User: The target is a HicB family protein from the Parcubacteria group.

Target sequence: MNQGITGRILEYVAVFEQEHDGGFSVVIPALPGCISEGDTFEEAQENIQEAAELYLSVMKERRNLIPKQSRFVVAAVGVKV

Starting antibody Fv, numbered sequentially along each chain (H: heavy, L: light, target residues unprefixed): VH: QVQLVQSGAEVKKPGSSVKVSCKASGGTVPFSEISWVRQAPGQGLEWMGSILRGLQIVNYAQKFQGRVTITADESTSTAYMELSSLRSEDTAVYYCARLIDLRFDHWGQGTLVTVSS VL: DIQMTQSPSSVSASVGDRVTITCRASQGIGLLFNWYQQKPGKAPKLLIYAASKLQSGVPSRFSGSGSGTDFTLTISSLQPEDFATYYCQQLFDHITFGQGTKVEIK

Here is the predicted structure of the unmutated complex.
């Protein structure tokens, strides 16, 4: 019975790469083993969410060991060629 | 259909090294985690380590730290496992396996490595 | 490392028997737990993932249960093709397998 359960939303960085046949692969680097794929971006996103939720099933026993998402910056770097 | 095809059987002398390849074919995705698992004759499965392709993140089982090197060539979709300082106890079938969705969904056919004098 | 201990080490059984294999993790691992089947000369085959979910193409006579530290694989009515070795696996902290359970014909 799930009535009254308040789910917290944890956010993790997922890295998507588009395959040359149009599909996607995706990984959450902070969660070991959370690698998935999909025929569309939305399918890959749904699949990686499911993998992450499975990984976090350990929260029931090992709450203090849930990996935290590190802070990060995305920036462009110019390279001479 | 994803397939993992491994290099052929090898016979090695003690003290040498072996390098086994695992080529993914049939629609390999850019991000994939390839693990190496070995099985000595009559024994169970033993995880050796893994590489996350794309990010080149490598993890080794404690037992093999210092003797195993796992690498990948992104351009050929091939992972490699090299085991050095071979001993007779290293005689085993070496499997590669793809981890996706927190499970090994595809396995290579296995590579028998025999270490004998 | 998280150690996985299977029981029994072997089972001698007849076609039609109910077979139960257990696996115990040395630490809580939630549902980060799979079962594999291996026949001689072949690579392992995934049977059950997330402790209880049946992999596509696996017969419904296979079932898994458990969470945390205690897990069970059940074959409800053993068939000739089920004589094999079964391995449990954790994947919360690195990867470790149980030592295997060989199911043999009586």
């Amino acid at each position: 019975m799930n009535q009254g359960i308040t789910g917290r939303i944890l956010e993790y960085v997922a890295v998507f790469e588009q395959e040359h046949d149009g599909g996607f692969s995706v990984v959450i680097p902070a969660l070991p083993g959370c690698i998935s794929e999909g025929d569309t971006f939305e399918e890959a996103q749904e699949n990686i969410q499911e993998a992450a939720e499975l990984y976090l099933s350990v929260m029931k026993e090992r709450r203090n060991l849930i990996p935290k998402q590190s802070r990060f910056v995305v920036a462009a770097v110019g390279v001479k060629v | 259909q994803v397939q993992l095809v491994q290099s052929g059987a090898e016979v090695k002398k003690p003290g040498s090294s072996v390098k086994v390849s695992c080529k993914a074919s049939g629609g390999t995705v850019p991000f994939s985690e390839i693990s190496w698992v070995r099985q000595a004759p009559g024994q169970g499965l033993e995880w050796m380590g893994s590489i996350l392709r794309g990010l080149q993140i490598v993890n080794y089982a404690q037992k093999f730290q210092g003797r195993v090197t796992i690498t990948a060539d992104e351009s050929t979709s091939t992972a490699y496992m090299e085991l050095s300082s071979l001993r007779s106890e290293d005689t085993a079938v070496y499997y590669c396996a793809r981890l996706i969705d927190l499970r090994f969904d595809h396995w290579g056919q296995g590579t028998l490595v025999t270490v004998s004098s | 490392d998280i150690q996985m201990t299977q029981s029994p080490s072997s089972v001698s059984a007849s076609v039609g028997d109910r077979v139960t294999i257990t696996c115990r993790a040395s630490q809580g691992i939630g549902l980060l737990f799979n079962w594999y089947q291996q026949k001689p000369g072949k690579a392992p085959k995934l049977l059950i993932y997330a402790a209880s979910k049946l992999q596509s193409g696996v017969p419904s006579r296979f079932s898994g249960s458990g969470s945390g530290t205690d897990f069970t694989l059940t074959i409800s009515s053993l068939q000739p093709e089920d004589f094999a070795t079964y391995y449990c696996q954790q994947l919360f902290d690195h990867i470790t397998f149980g030592q295997g359970t060989k199911v043999e014909i009586k």

Advisor: All structures and binding outcomes here are computed predictions, not measurements.

User: What does L:I29K do?

Advisor: L:Ile29, in CDR-L1, only grazes Val58 and Glu61. The mutant ranks worse than the starting design. Lysine merely brushes Arg62, the pose shifts, and L:Gln27 loses its hydrogen bond to that arginine. A positive charge may be unwelcome beside it.

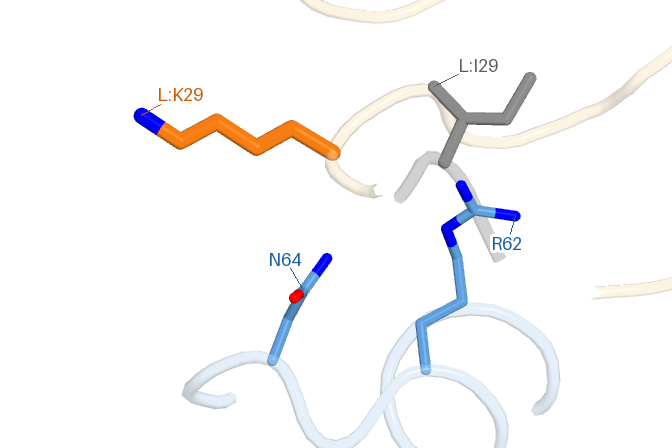
L:I29K near Arg62 and Asn64, with the old binder overlaid on the new pose (old side chain gray, new orange, target blue). The close-ups each come from a single predicted structure, whose polar contacts are dashed; only those that persist from model to model count as bonds in the text.

User: What about H:F31L + H:L99F + H:I100V + H:D101N?

Advisor: H:Phe31, in CDR-H1, lies across strand residues Val15 to Glu17 and Ser25 to Val27. In CDR-H3, H:Leu99 touches Gly33, H:Ile100 covers Ile35 to Glu37, and H:Asp101 hydrogen-bonds to Ile35 and Ser36. This combination ranks far worse, with no reliable binding mode. Smaller side chains at H:31 and H:100 may underfill the strand surface, though no change is isolated.

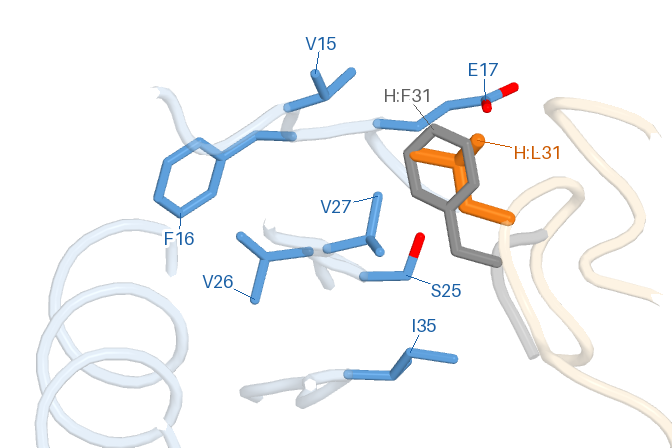
H:F31L beside Val15, Glu17, Ser25 and Val27.

User: And H:R98K + H:D101E + L:L32M + L:F92L?

Advisor: H:Arg98 forms a salt bridge with Glu37, and H:Asp101 bonds to Ile35 and Ser36. On the target helix, L:Leu32 contacts Leu54 and Tyr55, while L:Phe92 meets Tyr55, Val58 and Leu65. The mutant underperforms in silico. Both heavy-chain replacements keep those bonds, but the pose moves: L:Met32 leaves Leu54, and L:Leu92 reaches only Met59. Poorer helix coverage is a plausible cause.

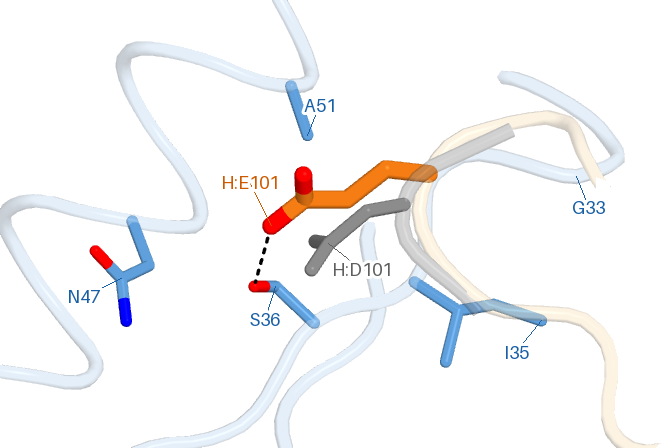
H:D101E near Ile35, Ser36 and Ala51.

User: How does H:F31Y + H:L55V + H:L102I + L:I29T fare?

Advisor: H:Phe31 covers the strands, H:Leu55 touches Pro29, H:Leu102 nestles against Gly33, Ala51, Leu54 and Tyr55, and L:Ile29 skims the helix. Together the changes are predicted to be very harmful, and the complex cannot be modelled with confidence. An added hydroxyl or altered branching might disturb close packing, but the culprit is unknown.

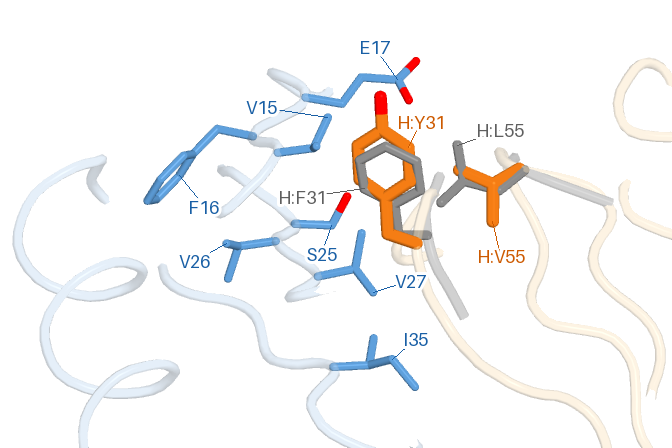
H:F31Y + H:L55V overlaid on the earlier pose, near Val15, Ser25 and Val27.

User: What happens with L:L32V + L:A50M?

Advisor: Both original residues rest on Leu54, and L:Leu32 also on Tyr55. The pair ranks far worse, leaving the placement uncertain. Valine may be too short, methionine too bulky, or both.

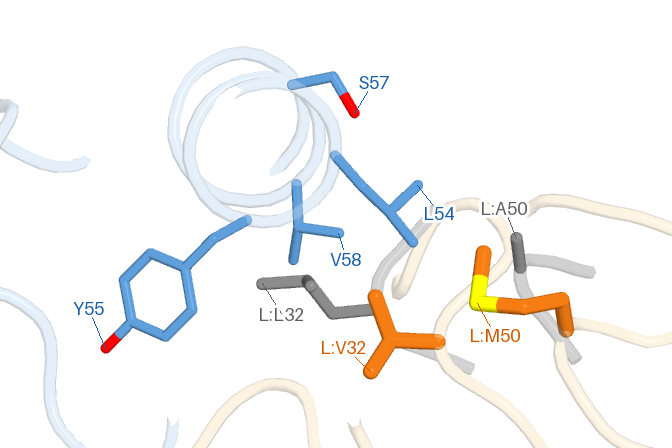
L:L32V + L:A50M facing Leu54 and Tyr55.

User: What is the effect of L:G28D?

Advisor: L:Gly28 hydrogen-bonds to Arg62 through its backbone. The change is predicted to be harmful. Aspartate gains a salt bridge with Arg62, but L:Gln27 loses that residue and L:Gly30 loses its bond to Glu61. One charge pair apparently does not repay the lost network.

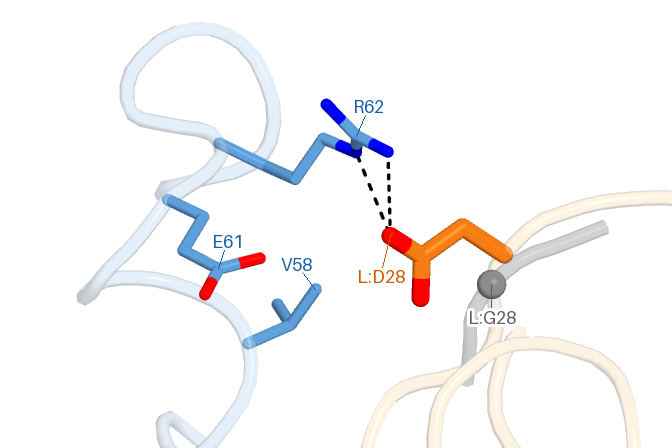
L:G28D near Glu61 and Arg62.

User: And L:L32D + L:A50L?

Advisor: These again replace the leucine on Leu54 and Tyr55 and the alanine on Leu54. The mutant underperforms badly in silico and yields no dependable complex. Burying a charge against this hydrophobic patch is probably costly, and L:Leu50 may add crowding.

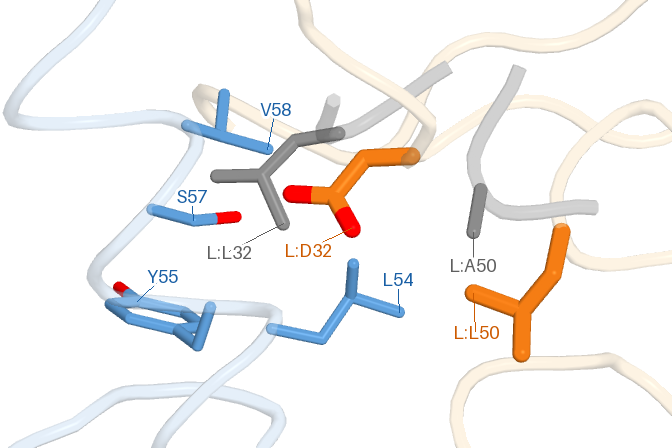
L:L32D + L:A50L beside Leu54, Tyr55 and Val58.

User: What does H:P30L do?

Advisor: H:Pro30 lies against Glu17 and Glu19. The mutant ranks better and becomes the current lead. Leucine touches the same glutamates, and its backbone hydrogen-bonds to Glu19. Replacing proline frees a backbone NH and relaxes the loop, which may explain the gain.

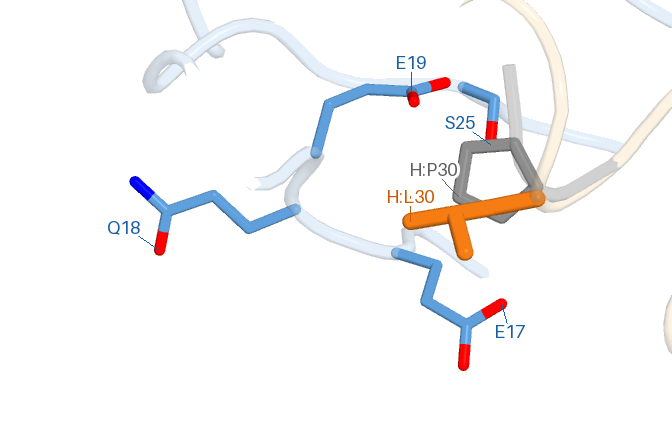
H:P30L next to Glu17 and Glu19.

User: On that lead, what about H:L30F + L:G30L + L:L31Y + L:L32Y?

Advisor: H:Leu30 meets Glu17 and Glu19. Along the helix, L:Gly30 bonds to Glu61, L:Leu31 touches Leu54 and Ser57, and L:Leu32 covers Leu54, Tyr55 and Val58. The set ranks far worse, with no convincing docked arrangement. Three larger neighbours could overcrowd CDR-L1, although their effects cannot be separated.

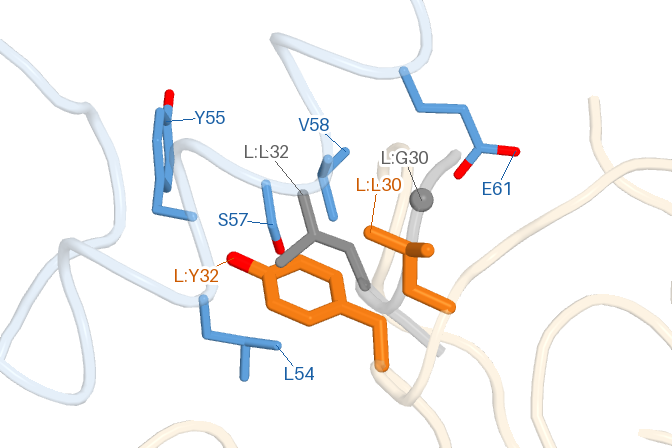
L:L32Y + L:G30L near Leu54, Tyr55, Val58 and Glu61.

User: And L:L32A alone?

Advisor: The leucine spans Leu54, Tyr55 and Val58. Trimming it is predicted to be very harmful, and no trustworthy pose remains. This single change suggests that the patch needs leucine's hydrophobic reach, consistent with the valine and aspartate mutants.

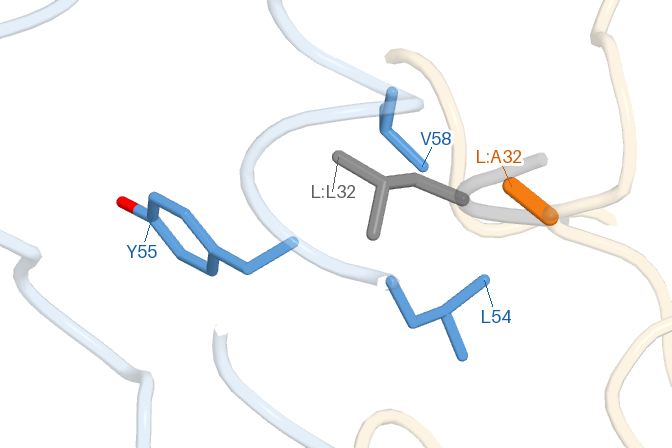
L:L32A facing Leu54, Tyr55 and Val58.

User: How does H:L102F + L:K53H compare?

Advisor: H:Leu102 contacts Gly33, Ala51, Leu54 and Tyr55, and L:Lys53 forms a salt bridge with Glu50. The mutant outperforms the current lead in silico and replaces it. Phenylalanine keeps leucine's partners and adds Cys34, histidine makes no lasting contact, and H:Thr28 gains a hydrogen bond to Glu37. The ring plausibly fills the space between loop and helix better, though neither change appears alone.

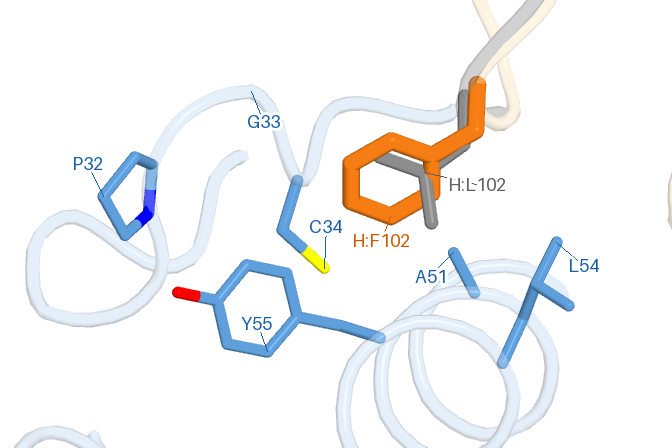
H:L102F among Gly33, Cys34, Ala51, Leu54 and Tyr55.

User: What about L:G30S?

Advisor: The backbone of L:Gly30 hydrogen-bonds to Glu61. Serine ranks far worse, and the binder's position becomes unclear. Since the mutant with leucine here also underperforms, the loop may need glycine's flexibility or its lack of a side chain.

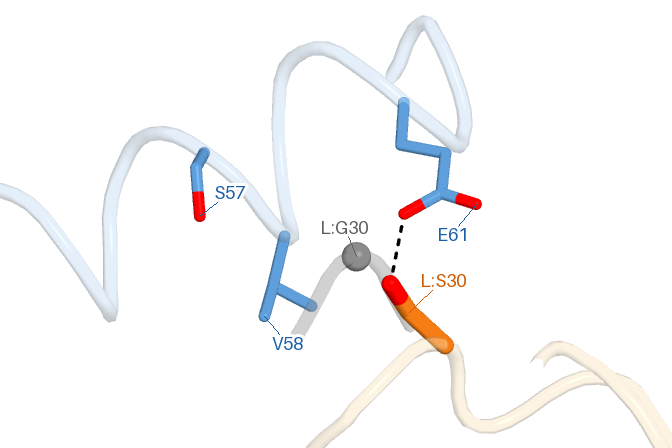
L:G30S near Ser57, Val58 and Glu61.

User: And H:T28H + H:L30N + H:F102V + L:F92L?

Advisor: H:Thr28 touches Glu19, Ser25 and Glu37, H:Leu30 meets Glu17 and Glu19, H:Phe102 bridges loop and helix, and L:Phe92 covers Tyr55, Val58, Arg62 and Leu65. The mutant underperforms by a wide margin in silico. Histidine adds hydrogen bonds, including to Asp21 and Asp39, and asparagine bonds to both glutamates. However, H:Val102 retains only Ala51 and Leu54, and L:Leu92 only Val58. The lost aromatic packing likely outweighs the polar gains.

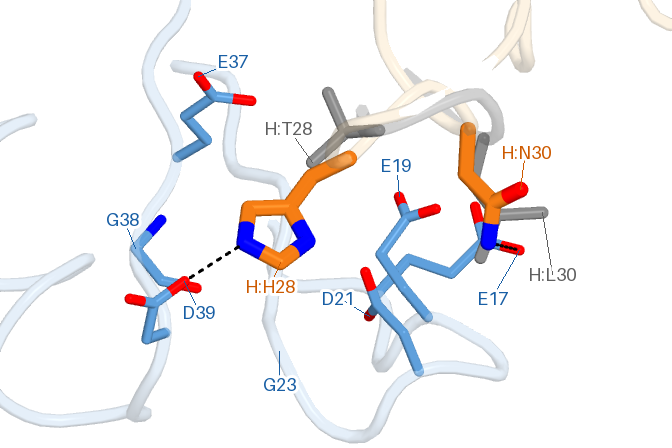
H:T28H + H:L30N near Glu17, Glu19, Asp21, Glu37 and Asp39.

User: What happens with H:V29R + H:L30W + H:E33M + H:L99M?

Advisor: H:Val29 and H:Leu30 make backbone bonds to Glu19, with the leucine also against Glu17. H:Glu33 touches Ile35, and H:Leu99 touches Gly33. The combination is predicted to be helpful and becomes the current lead. Arginine forms salt bridges with Asp21 and Glu37, although H:Thr28 loses Glu37. Tryptophan keeps Glu17 and the backbone bond, H:Met33 only skims the target, and H:Met99 stays on Gly33. Adding a positive charge and removing a negative one probably suits this acidic surface, but the credit belongs to the group.

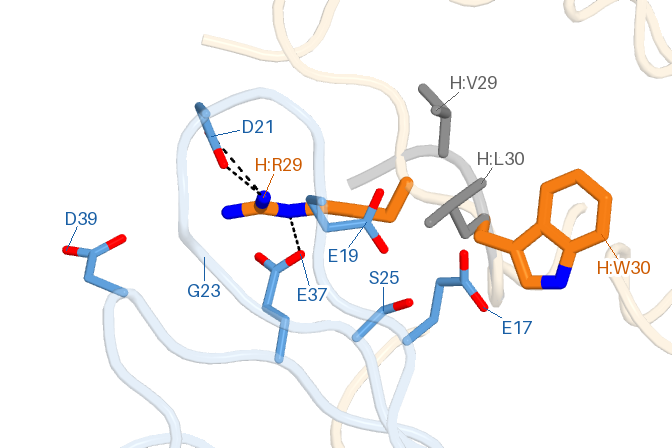
H:V29R + H:L30W among Glu17, Glu19, Asp21 and Glu37.

User: What does H:S32R do on top of that?

Advisor: H:Ser32 makes only a glancing contact with Ile35. The mutant ranks worse. Arginine pairs with Glu17 and hydrogen-bonds to Ser25, but H:Trp30 loses Glu17 and Glu19, and H:Arg29 leaves Ser25. The newcomer seems to displace its neighbours.

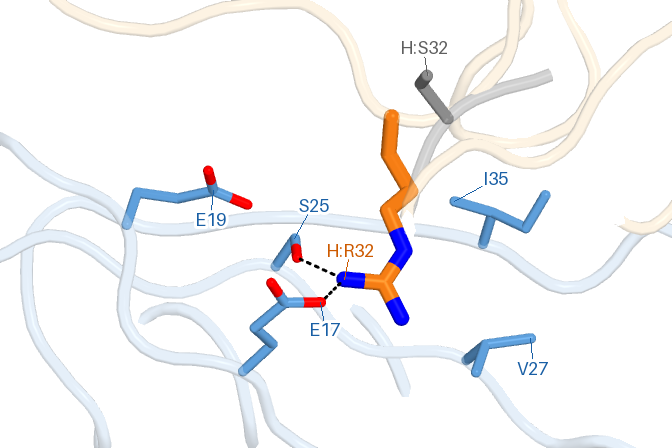
H:S32R near Glu17, Ser25 and Ile35.

User: And H:W30L + H:S32R?

Advisor: In the current lead, H:Trp30 rests on Glu17 and bonds to Glu19, while H:Ser32 grazes Ile35. This pair also underperforms in silico. Arginine again engages Glu17 and Ser25, but H:Leu30 hardly reaches Glu19, and H:Phe31 loses Val15 and Glu17. Arginine here appears to disrupt the loop with either residue at H:30.

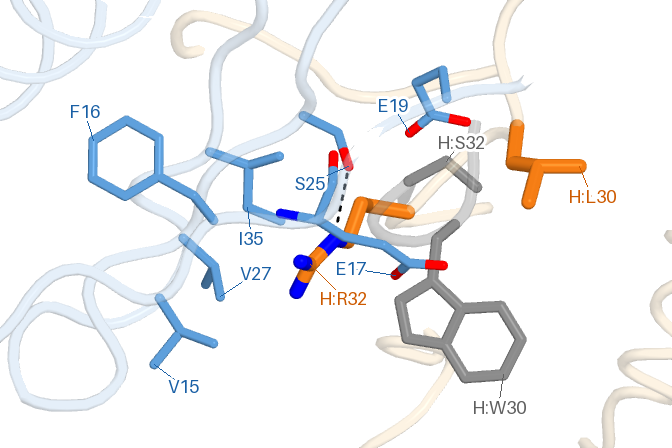
H:S32R + H:W30L near Val15, Glu17, Glu19 and Ser25.

User: Which design comes out best overall?

Advisor: The one carrying H:V29R + H:P30W + H:E33M + H:L99M + H:L102F + L:K53H. It ranks far better than the start, with a confidently predicted interface.

Its sequence: VH: QVQLVQSGAEVKKPGSSVKVSCKASGGTRWFSMISWVRQAPGQGLEWMGSILRGLQIVNYAQKFQGRVTITADESTSTAYMELSSLRSEDTAVYYCARMIDFRFDHWGQGTLVTVSS VL: DIQMTQSPSSVSASVGDRVTITCRASQGIGLLFNWYQQKPGKAPKLLIYAASHLQSGVPSRFSGSGSGTDFTLTISSLQPEDFATYYCQQLFDHITFGQGTKVEIK

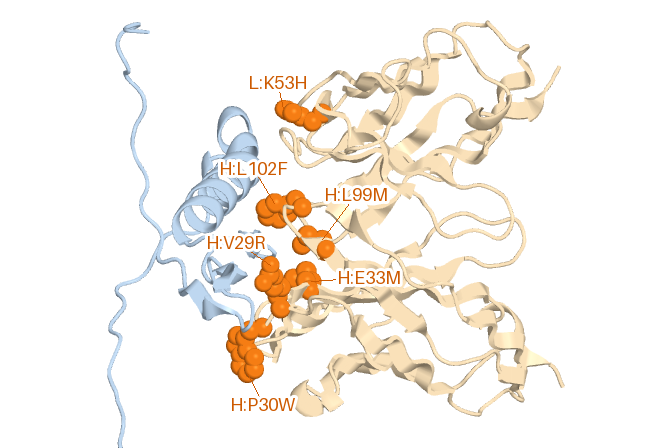
The whole final complex, with the target pale blue, the binder pale orange and side chains that differ from the start as orange spheres.

User: So what does this target want from a binder?

Advisor: The predictions favor hydrophobic coverage of both the strands and the helix. H:Phe31 lies across Val15 and Ser25 to Val27, H:Ile100 follows Ile35 to Glu37, and H:Asp101 adds hydrogen bonds there. Around Leu54, Tyr55 and Val58, the preferred set is phenylalanine at H:102 and L:92, leucine at L:32 and a small residue at L:50. Evidence is most direct for L:Leu32, as the others change only in groups.

At the edges, the models favor arginines at H:29 and H:98 facing the acidic Asp21 and Glu37, leucine or tryptophan over proline at H:30, and glycines at L:28 and L:30 beside Arg62 and Glu61.

They disfavor shrinking the hydrophobic anchors, placing a charge at L:29 or L:32, and crowding CDR-L1. Extra salt bridges, as from L:Asp28 or H:Arg32, are not predicted to help when they cost neighbouring residues their contacts.